A study of replacements in a minibinder for a bactofilin-type protein

The target is a polymer-forming cytoskeletal protein from Pseudomonas, possibly one domain of the full protein. Proteins of this kind assemble into filaments in bacteria.

Target sequence: MKKLFAALLALLPLTSHADTTIVTGNSSVTINGKTYHGRNVSVSGNGNVVVDGVRQEGSLVGPITVVVNGDANSISTQSGDVRVQGGAKKVKTMSGDVHVAGNILGDVSTMSGDITAQVIKGGAHSETGDIGKGF

The binder is a minibinder of 94 residues, and this is where it begins.

Starting design: SYYREFDVPGAKDFAEAIVEELEEKGLIKDLDFEDEDGEGAIEVDLKLGDIPFWVHFFFNEEENSLIIMILALPEDAEEAEEAIEEVIAEVESQ

The predicted pose of the binder on its target:
């Protein structure tokens, strides 16, 4: 019997949750392979998925991957990465990377994450992250 | 990461009261809100001294639900969360 192995597994904390990511808009959002439909889709740092103000069953653990299946209105991410298959109006990240396949119509802001898009029509602010064309 | 859920009638009014108190304290840099069909969100960009952070309020009137999420850098998270908890407590005491 591997008592130390089993005890070590039982004592290990859950892996850190992905930090909070919030997406608004009319496109569906895929989070770790599951697709959600709503105007406001988010995952909290505790791994709770919230759709239009309603907490979904279950809790995600570990790295969070977010894909917006079309245009987004706004994207806010702490450290999770986001891929947008269309355009966006506003993008904010603290340290997560955001890739927008189309244009960003409004403002972008990052502290250290990278934001890529075809054209950014609003203001761009970055402390240390790169903002620019990713194609 | 901060996540707090309230089961309360008047969830939108509660969220707005918190935002009003944040405005009175001069903390808000930007505010955006959306309300459709009894559900919505308030997005608030804040600055506490040199600490920028974001708070999102998600309300759903059919569910009597308010959910609050705070986005902050790890080194700032405790101070940002304490500031929001203090404002929540002030609103609850009114």
């Amino acid at each position: 019997m591997k008592k130390l192995f089993a005890a070590l597994l039982a004592l290990l904390p859950l892996t850190s949750h992905a930090d909070t990511t919030i997406v608004t808009g009319n496109s569906s959002v895929t989070i770790n392979g599951k697709t959600y439909h709503g105007r406001n889709v988010s995952v909290s740092g505790n791994g709770n998925v919230v759709v239009d103000g309603v907490r979904q069953e279950g809790s995600l653990v570990g790295p969070i991957t977010v894909v917006v299946n079309g245009d987004a209105n706004s994207i806010s991410t702490q450290s999770g990465d986001v891929r947008v298959q269309g355009g966006a109006k506003k993008v904010k990240t603290m340290s997560g990377d955001v890739h927008v396949a189309g244009n960003i119509l409004g403002d972008v802001s990052t502290m250290s994450g990278d934001i890529t898009a075809q054209v950014i029509k609003g203001g761009a602010h970055s402390e240390t992250g790169d903002i620019g064309k990713g194609f | 990461s901060y996540y707090r859920e309230f089961d309360v009638p008047g969830a939108k009014d509660f969220a707005e009261a918190i935002v009003e108190e944040l405005e009175e304290k001069g903390l808000i840099k930007d505010l955006d809100f959306e309300d459709e069909d009894g559900e919505g969100a308030i997005e608030v960009d804040l600055k506490l001294g040199d600490i920028p952070f974001w708070v999102h309020f998600f309300f759903n009137e059919e569910e009597n639900s308010l959910i609050i999420m705070i986005l902050a850098l790890p080194e700032d998270a405790e101070e940002a969360e304490e500031a929001i908890e203090e404002v929540i407590a002030e609103v609850e005491s009114q």

The site on the target is made mostly of strands, with loops along its edges. It mixes three kinds of surface. Positive charge comes from the target's R39, R55, K90 and K92, with the acid D52 among them. Nonpolar patches come from I22, V50, V54, M94 and M111. Between these lie small polar residues such as T20, S42, S44, S76 and T77. The starting binder meets the site with its own strands. Its acids E5, E34, E36, E39, E43 and D45 face the target's arginines and lysines, while W54, H56, F58, I67, M69 and L71 cover much of the middle.

Every structure here is a computed model, and every verdict on binding is read from such models, not measured at the bench. In each question, the reference is the best design so far, and a replacement joins it only when the text says so. At first, the reference is the starting design.

Does the H56D design outperform the reference in predicted binding?
Prediction: No, it underperforms by a wide margin, and the reference stays as it is. H56 sits on the binder's strand 4 and packs against the target's I22. With D56, the model gives no dependable placement, so no new contact can be read. A likely reason is that a charged acid is a poor partner for a purely nonpolar isoleucine.

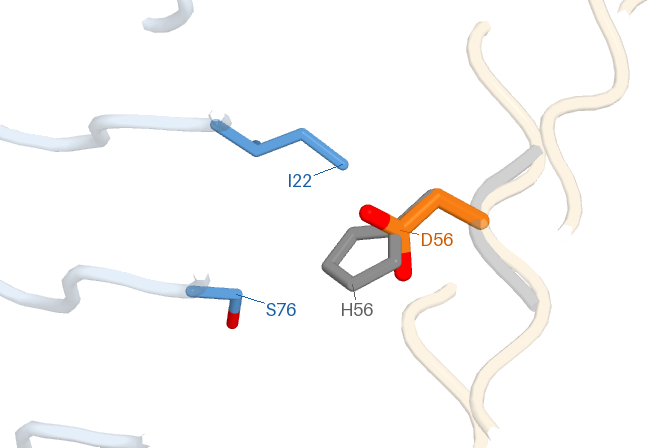
Close-up of H56D near the target's I22 and S76, with the old side chain in gray, the new one in orange and the target's residues in blue. Only one of the repeated predictions is pictured each time, with dashes for its possible hydrogen bonds; some don't hold up in repeat predictions, and the text doesn't count them.

What does I67E do to the binder's predicted affinity for the target?
Prediction: It lowers it greatly, and the reference is unchanged. I67, on the binder's strand 5, rests against the target's V50. Once E67 takes its place, the modelled complex is again too uncertain to assign contacts. The inference is similar: a negative charge replaces a nonpolar side chain where the neighbor is a nonpolar valine.

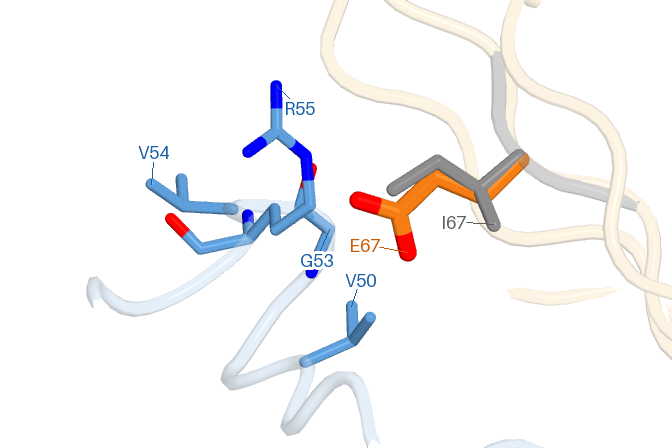
Close-up of I67E, with the target's V50, G53, V54 and R55.

Is the E5T design worse at binding the target than the reference, as predicted?
Prediction: Yes, it is worse, so E5 is kept. E5 lies on the binder's strand 1 and forms a salt bridge with the target's R55. T5 makes no steady contact with the target. Elsewhere, the binder's E34 loses its salt bridge with the target's R39, while I67 gains packing on G53. The probable cause is simple: threonine carries no charge to pair with an arginine.

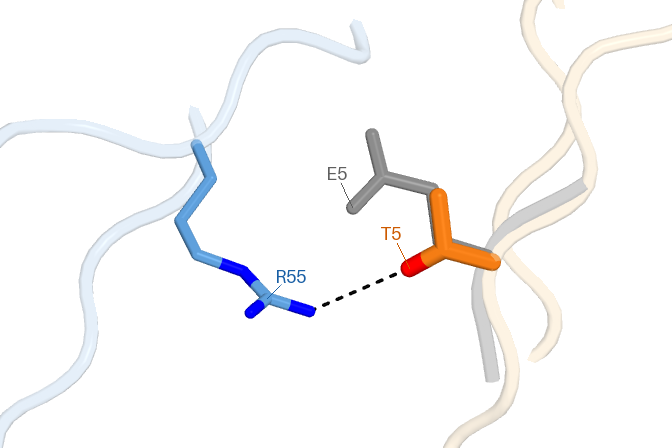
Close-up of E5T beside the target's R55.

Does the N60T design outperform the reference in predicted binding?
Prediction: No, it underperforms, and N60 stays. The side chain of N60, on the binder's strand 4, hydrogen-bonds to the backbone of the target's D52. T60 only grazes D52 and G53. The binder's S65 also loses its hydrogen bond to the backbone of the target's G53, although S1 gains one to the backbone of A18. Threonine is polar too, but it is smaller than asparagine, which may be why the contact fades.

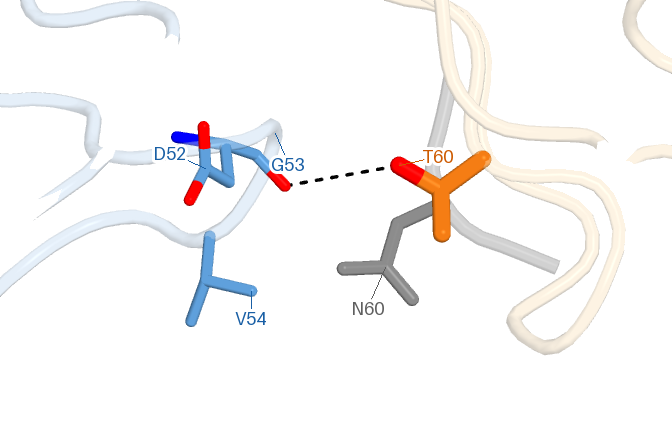
Close-up of N60T, with the target's D52, G53 and V54.

What does A41Y do to the binder's predicted affinity for the target?
Prediction: Nothing meaningful; affinity holds steady, and the reference keeps A41. This alanine, on the binder's strand 3, only brushes the target's N40. Y41 packs against both T24 and N40, and the binder's E5 now packs on the target's R55 as well. The added contacts look useful on paper, yet they bring no predicted gain, and the model does not show why.

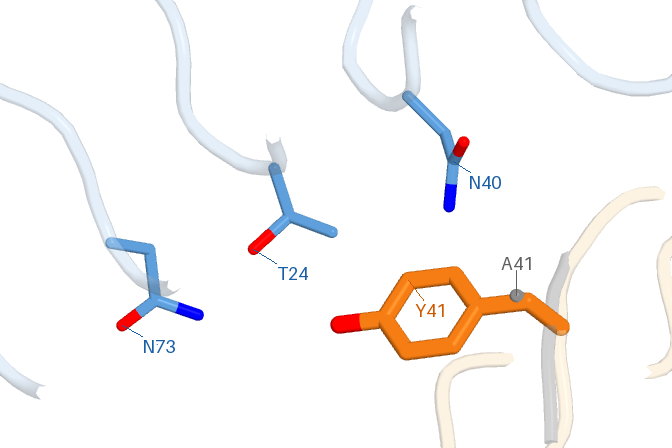
Close-up of A41Y, with the target's T24, N40 and N73.

Is the A72I design worse at binding the target than the reference, as predicted?
Prediction: No, it is better, and I72 joins the reference. Position 72 is in a binder loop, where the residue's backbone hydrogen-bonds to the target's Q78. That bond is present before and after the replacement. Elsewhere, the binder's E39 gains a hydrogen bond to the target's N40 and E63 packs on V54, while Y3 loses its hydrogen bond to R55. Isoleucine offers more nonpolar surface than alanine, but the contacts at this position do not reveal where the benefit arises.

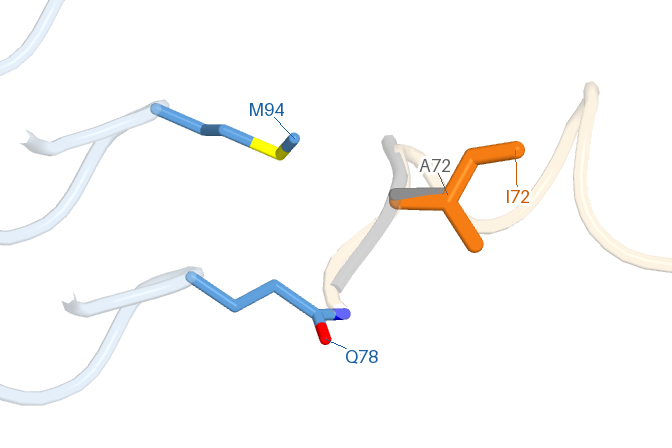
Close-up of A72I, with the target's Q78 and M94.

Does the A41P design outperform the reference in predicted binding?
Prediction: No, they perform alike, so A41 remains. Where A41 hardly meets the target's N40, P41 packs on T24 and N40. The binder's S1 gains a hydrogen bond to the target's D19, and E34 both packs on T24 and hydrogen-bonds to it. In exchange, E36 stops packing on the target's R39, and E39 loses its backbone hydrogen bond to R39 and its hydrogen bond to N40. Gains and losses may roughly cancel.

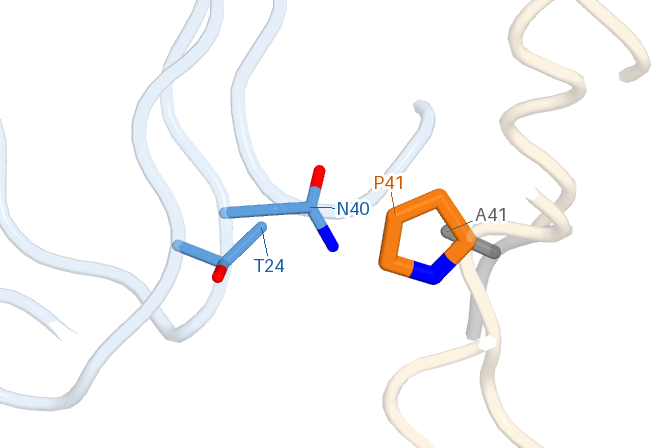
Close-up of A41P, with the target's T24 and N40.

What does M69L do to the binder's predicted affinity for the target?
Prediction: It lowers it, and M69 is retained. This methionine, on the binder's strand 5, packs on the target's T20, S42, S44 and V50. L69 keeps T20 and picks up I22, but leaves S42, S44 and V50. Both side chains are nonpolar, so the difference probably lies in size and shape: leucine is shorter and seems to cover less of this patch.

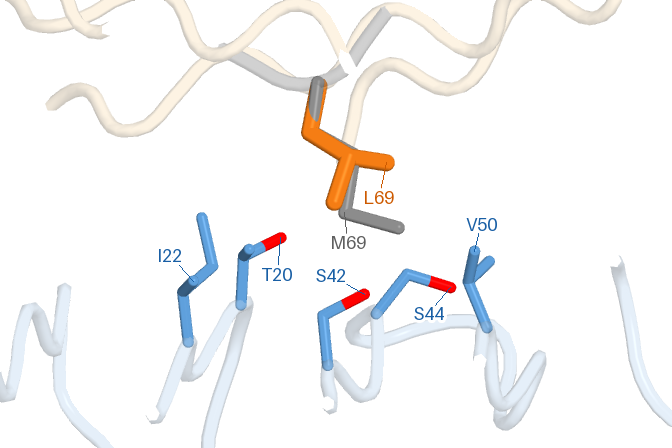
Close-up of M69L, with the target's T20, I22, S42, S44 and V50.

Is the design carrying both E34D and L73F worse at binding the target than the reference, as predicted?
Prediction: No, it is better, and both replacements enter the reference. On the binder's strand 2, E34 hardly touches the target's R39 and N40 in the reference, whereas D34 forms a salt bridge with R39. In a binder loop, L73 packs on the target's M111, whereas F73 packs on both M94 and M111. Opposite charges at one position and a larger nonpolar ring at the other could each help. Since the two arrive together, the gain cannot be assigned to either.

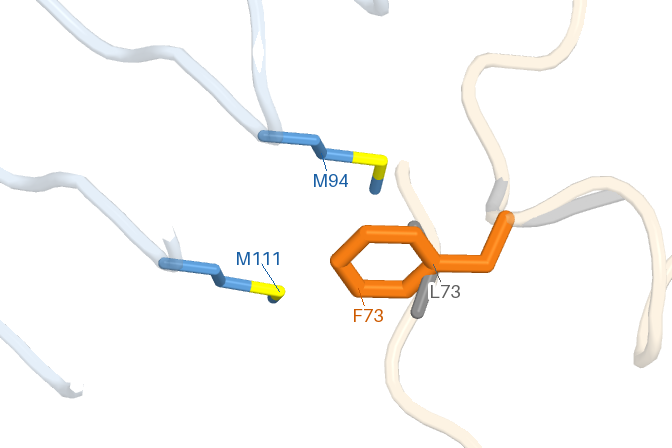
Close-up of L73F, with the target's M94 and M111.

Does the I70F design outperform the reference in predicted binding?
Prediction: No, it underperforms by a large margin, so I70 stays. This residue, on the binder's strand 5, just grazes the target's T20 and Q78, and F70 does the same. The binder's D32 even gains a salt bridge with the target's K90. The contacts therefore do not explain the drop. One possibility is that the bulkier ring disturbs the binder itself, but the model does not establish this.

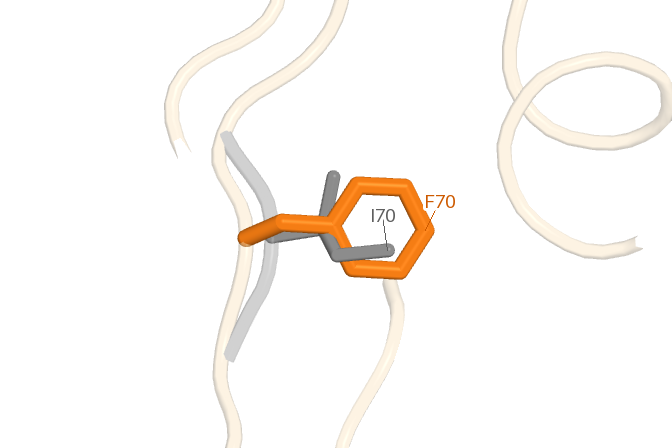
Close-up of I70F, where no target residue is close enough to be drawn.

What does the pair W54F and L71N do to the binder's predicted affinity for the target?
Prediction: It lowers it sharply, and neither replacement is kept. W54, on the binder's strand 4, packs on the target's S76, K92, T93 and M94, while F54 reaches only K92 and M94. L71, on strand 5, packs on the target's T20, S76, T77, Q78 and M94. N71 packs on T20 and Q78 and hydrogen-bonds to S76. The binder's D30 and D32 gain salt bridges with the target's K90, and F58 packs on S42, but E5 no longer packs on R55. A smaller ring and a more polar side chain probably cover the nonpolar part of this surface less well, though the shares of the two cannot be separated.

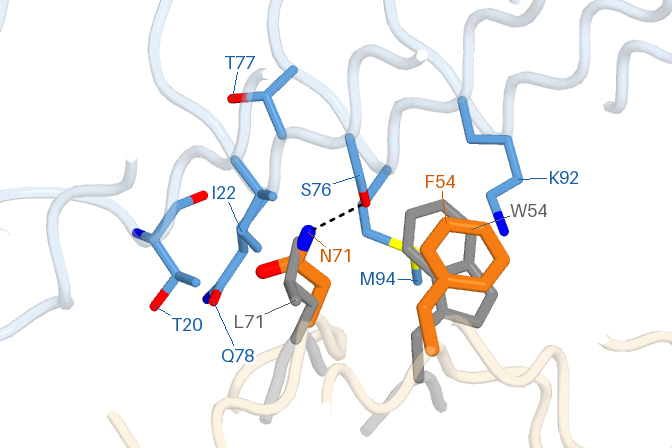
Close-up of L71N and W54F, with the target's T20, I22, S76, T77, Q78, K92 and M94.

Is the I72A design worse at binding the target than the reference, as predicted?
Prediction: Yes, it is much worse, and I72 stays. This replacement restores the alanine of the starting design in the binder loop. The backbone hydrogen bond to the target's Q78 survives, and no other contact is seen to change. The loss of nonpolar bulk is the plain chemical difference, but the contacts do not show how it acts. The result does agree with the earlier comparison of the same two residues.

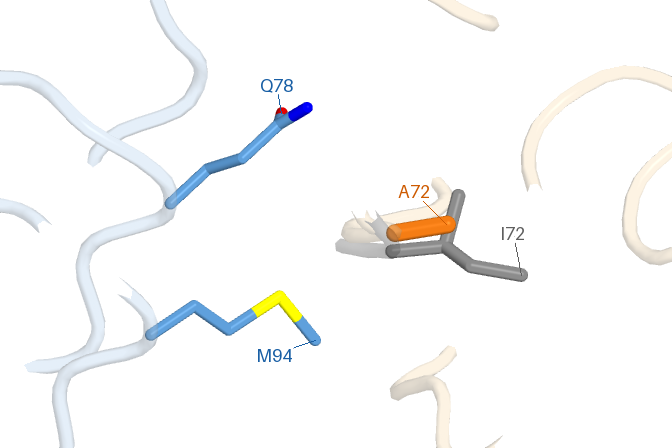
Close-up of I72A, with the target's Q78 and M94.

Does the L71T design outperform the reference in predicted binding?
Prediction: No, they perform alike, and L71 is kept. L71 packs on the target's T20, S76, T77, Q78 and M94, while T71 packs only on Q78 and M94. The binder's I72 also loses its backbone hydrogen bond to Q78, and F58 gains packing on the target's S42. So much lost contact might suggest weaker predicted binding, and the model does not explain why the result holds level.

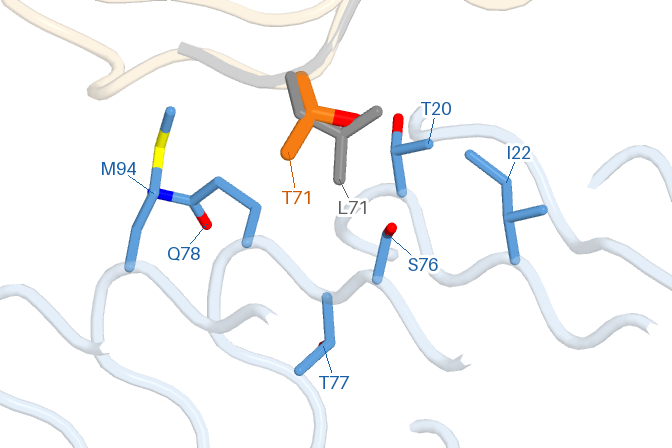
Close-up of L71T, with the target's T20, I22, S76, T77, Q78 and M94.

What does H56Y do to the binder's predicted affinity for the target?
Prediction: It lowers it markedly, and H56 stays. Where H56 packs on the target's I22, Y56 packs on I22 and S76 and hydrogen-bonds to S76 and K92. Yet the whole binder shifts in the model. Its S1 trades a hydrogen bond to the backbone of the target's G45 for one to the backbone of A18, and Y3 gives up its packing on S44 and N48. Y2 now packs on the target's L14, and R4 hydrogen-bonds to the backbone of L11. Tyrosine is larger than histidine, and making room for it may cost more than its own contacts return.

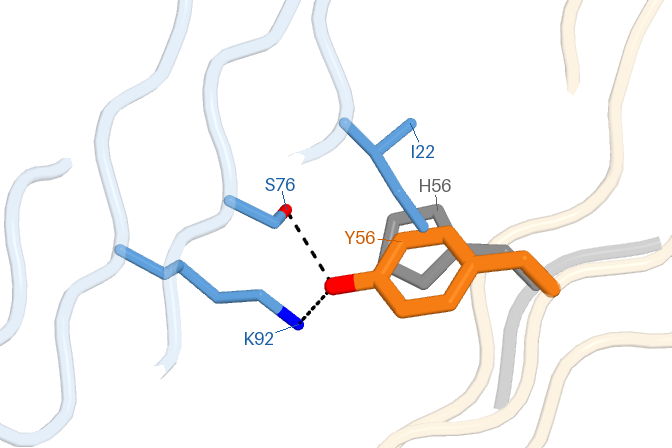
Close-up of H56Y, with the target's I22, S76 and K92.

Is the M69A design worse at binding the target than the reference, as predicted?
Prediction: Yes, it is far worse, so M69 holds its place. M69 packs on the target's T20, S42, S44 and V50, but A69 only skims T20 and I22. The binder shifts here as well: S1 loses its hydrogen bond to the backbone of the target's G45, and Y3 no longer packs on S44 and N48. New hydrogen bonds from the binder's E43 to the target's S74 and from H56 to S76 do not make up for this. Alanine is probably too small to fill the space methionine occupies.

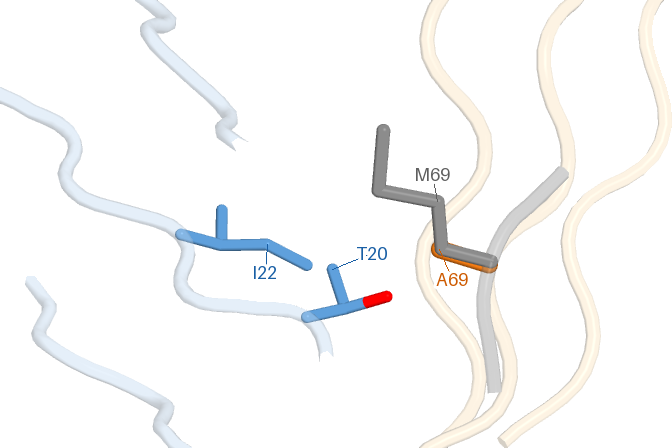
Close-up of M69A, with the target's T20 and I22.

Does the M69N design outperform the reference in predicted binding?
Prediction: No, it falls far short, and the reference is unchanged. N69 packs on the target's I22 but loses the T20, S42, S44 and V50 contacts of M69. The binder's E43 gains a hydrogen bond to the target's S74, and I67 packs on G53. Against that, S1 loses its hydrogen bond to the backbone of G45, E5 its packing on R55, and E39 its packing on D52. Asparagine is both smaller and more polar than methionine, which probably suits this patch poorly.

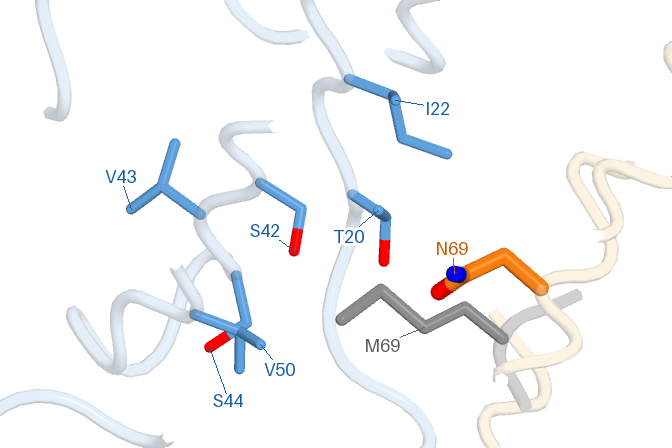
Close-up of M69N, with the target's T20, I22, S42, V43, S44 and V50.

What does E63Y do to the binder's predicted affinity for the target?
Prediction: It raises it, and Y63 joins the reference. Position 63 is in a binder loop, where E63 packs on the target's V54. Y63 packs on the same valine, and the binder's N60 now does so too. An aromatic ring is likely a better match for a nonpolar valine than a charged acid is.

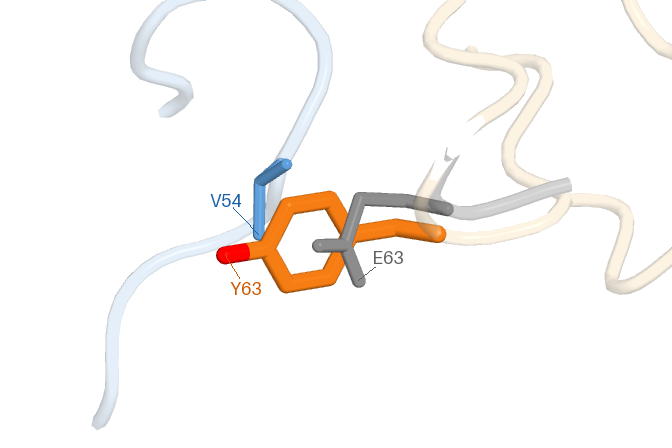
Close-up of E63Y beside the target's V54.

Is the H56A design worse at binding the target than the reference, as predicted?
Prediction: Yes, it is worse, and H56 remains. The packing of H56 on the target's I22 shrinks to a faint touch with A56. Elsewhere, the binder's E39 hydrogen-bonds to the target's N40, E43 hydrogen-bonds to S76, and W54 packs on S76, but the design still falls behind. Alanine is probably too small to cover the isoleucine.

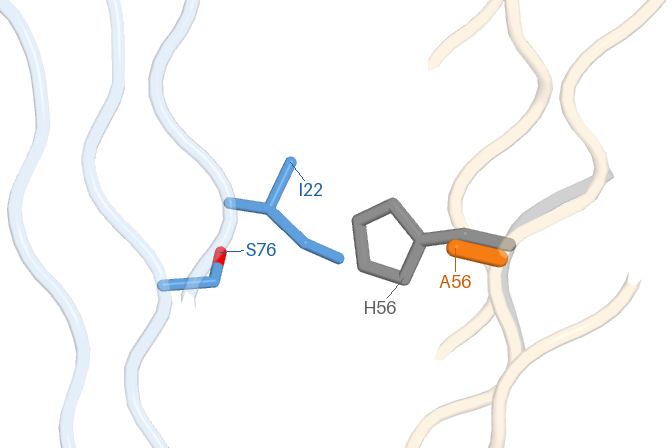
Close-up of H56A, with the target's I22 and S76.

The best design overall is therefore the starting binder with A72I, E34D, L73F and E63Y, and it is predicted to bind far better than the start.

Final design: SYYREFDVPGAKDFAEAIVEELEEKGLIKDLDFDDEDGEGAIEVDLKLGDIPFWVHFFFNEEYNSLIIMILIFPEDAEEAEEAIEEVIAEVESQ

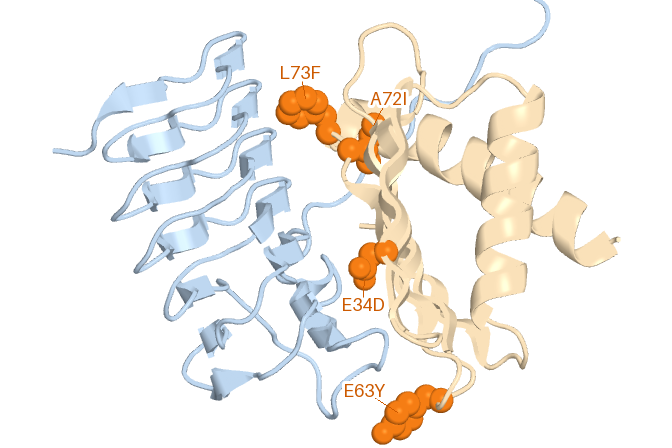
The whole final complex, with the target in pale blue, the binder in pale orange, and the side chains that differ from the start as orange spheres.

What, then, does this target want from a binder? The predictions favor nonpolar side chains of the right size at the center. At binder position 69, methionine beats leucine, alanine and asparagine against the target's T20, S42, S44 and V50. At 56, histidine suits I22 better than a charged, a larger or a much smaller residue. At 67, isoleucine beside V50 should not become an acid. At 72, isoleucine is favored over alanine in both directions of the exchange, for reasons the contacts leave open.

Around the edges, the predictions favor an acid at position 5 to pair with the target's R55, asparagine at 60 to hold the backbone of D52, and tyrosine rather than glutamate at 63 against V54. Aspartate at 34, facing R39, and phenylalanine at 73, on M94 and M111, are favored only as a pair. The binder's E36, E39, E43 and D45 also face R39 or K92 in the final model, but no replacement tests them.

Some positions teach caution. Position 41 accepts tyrosine or proline without predicted gain, so new contacts alone do not promise improvement. Position 71 tolerates threonine, while asparagine there is seen only alongside W54F, in a design that fares badly; keeping W54 is sensible but not proven on its own. Phenylalanine at 70 is best avoided, even though its contacts give no warning. Above all, the predictions advise against putting charge on the nonpolar patches, and against changes that trim or overfill the center.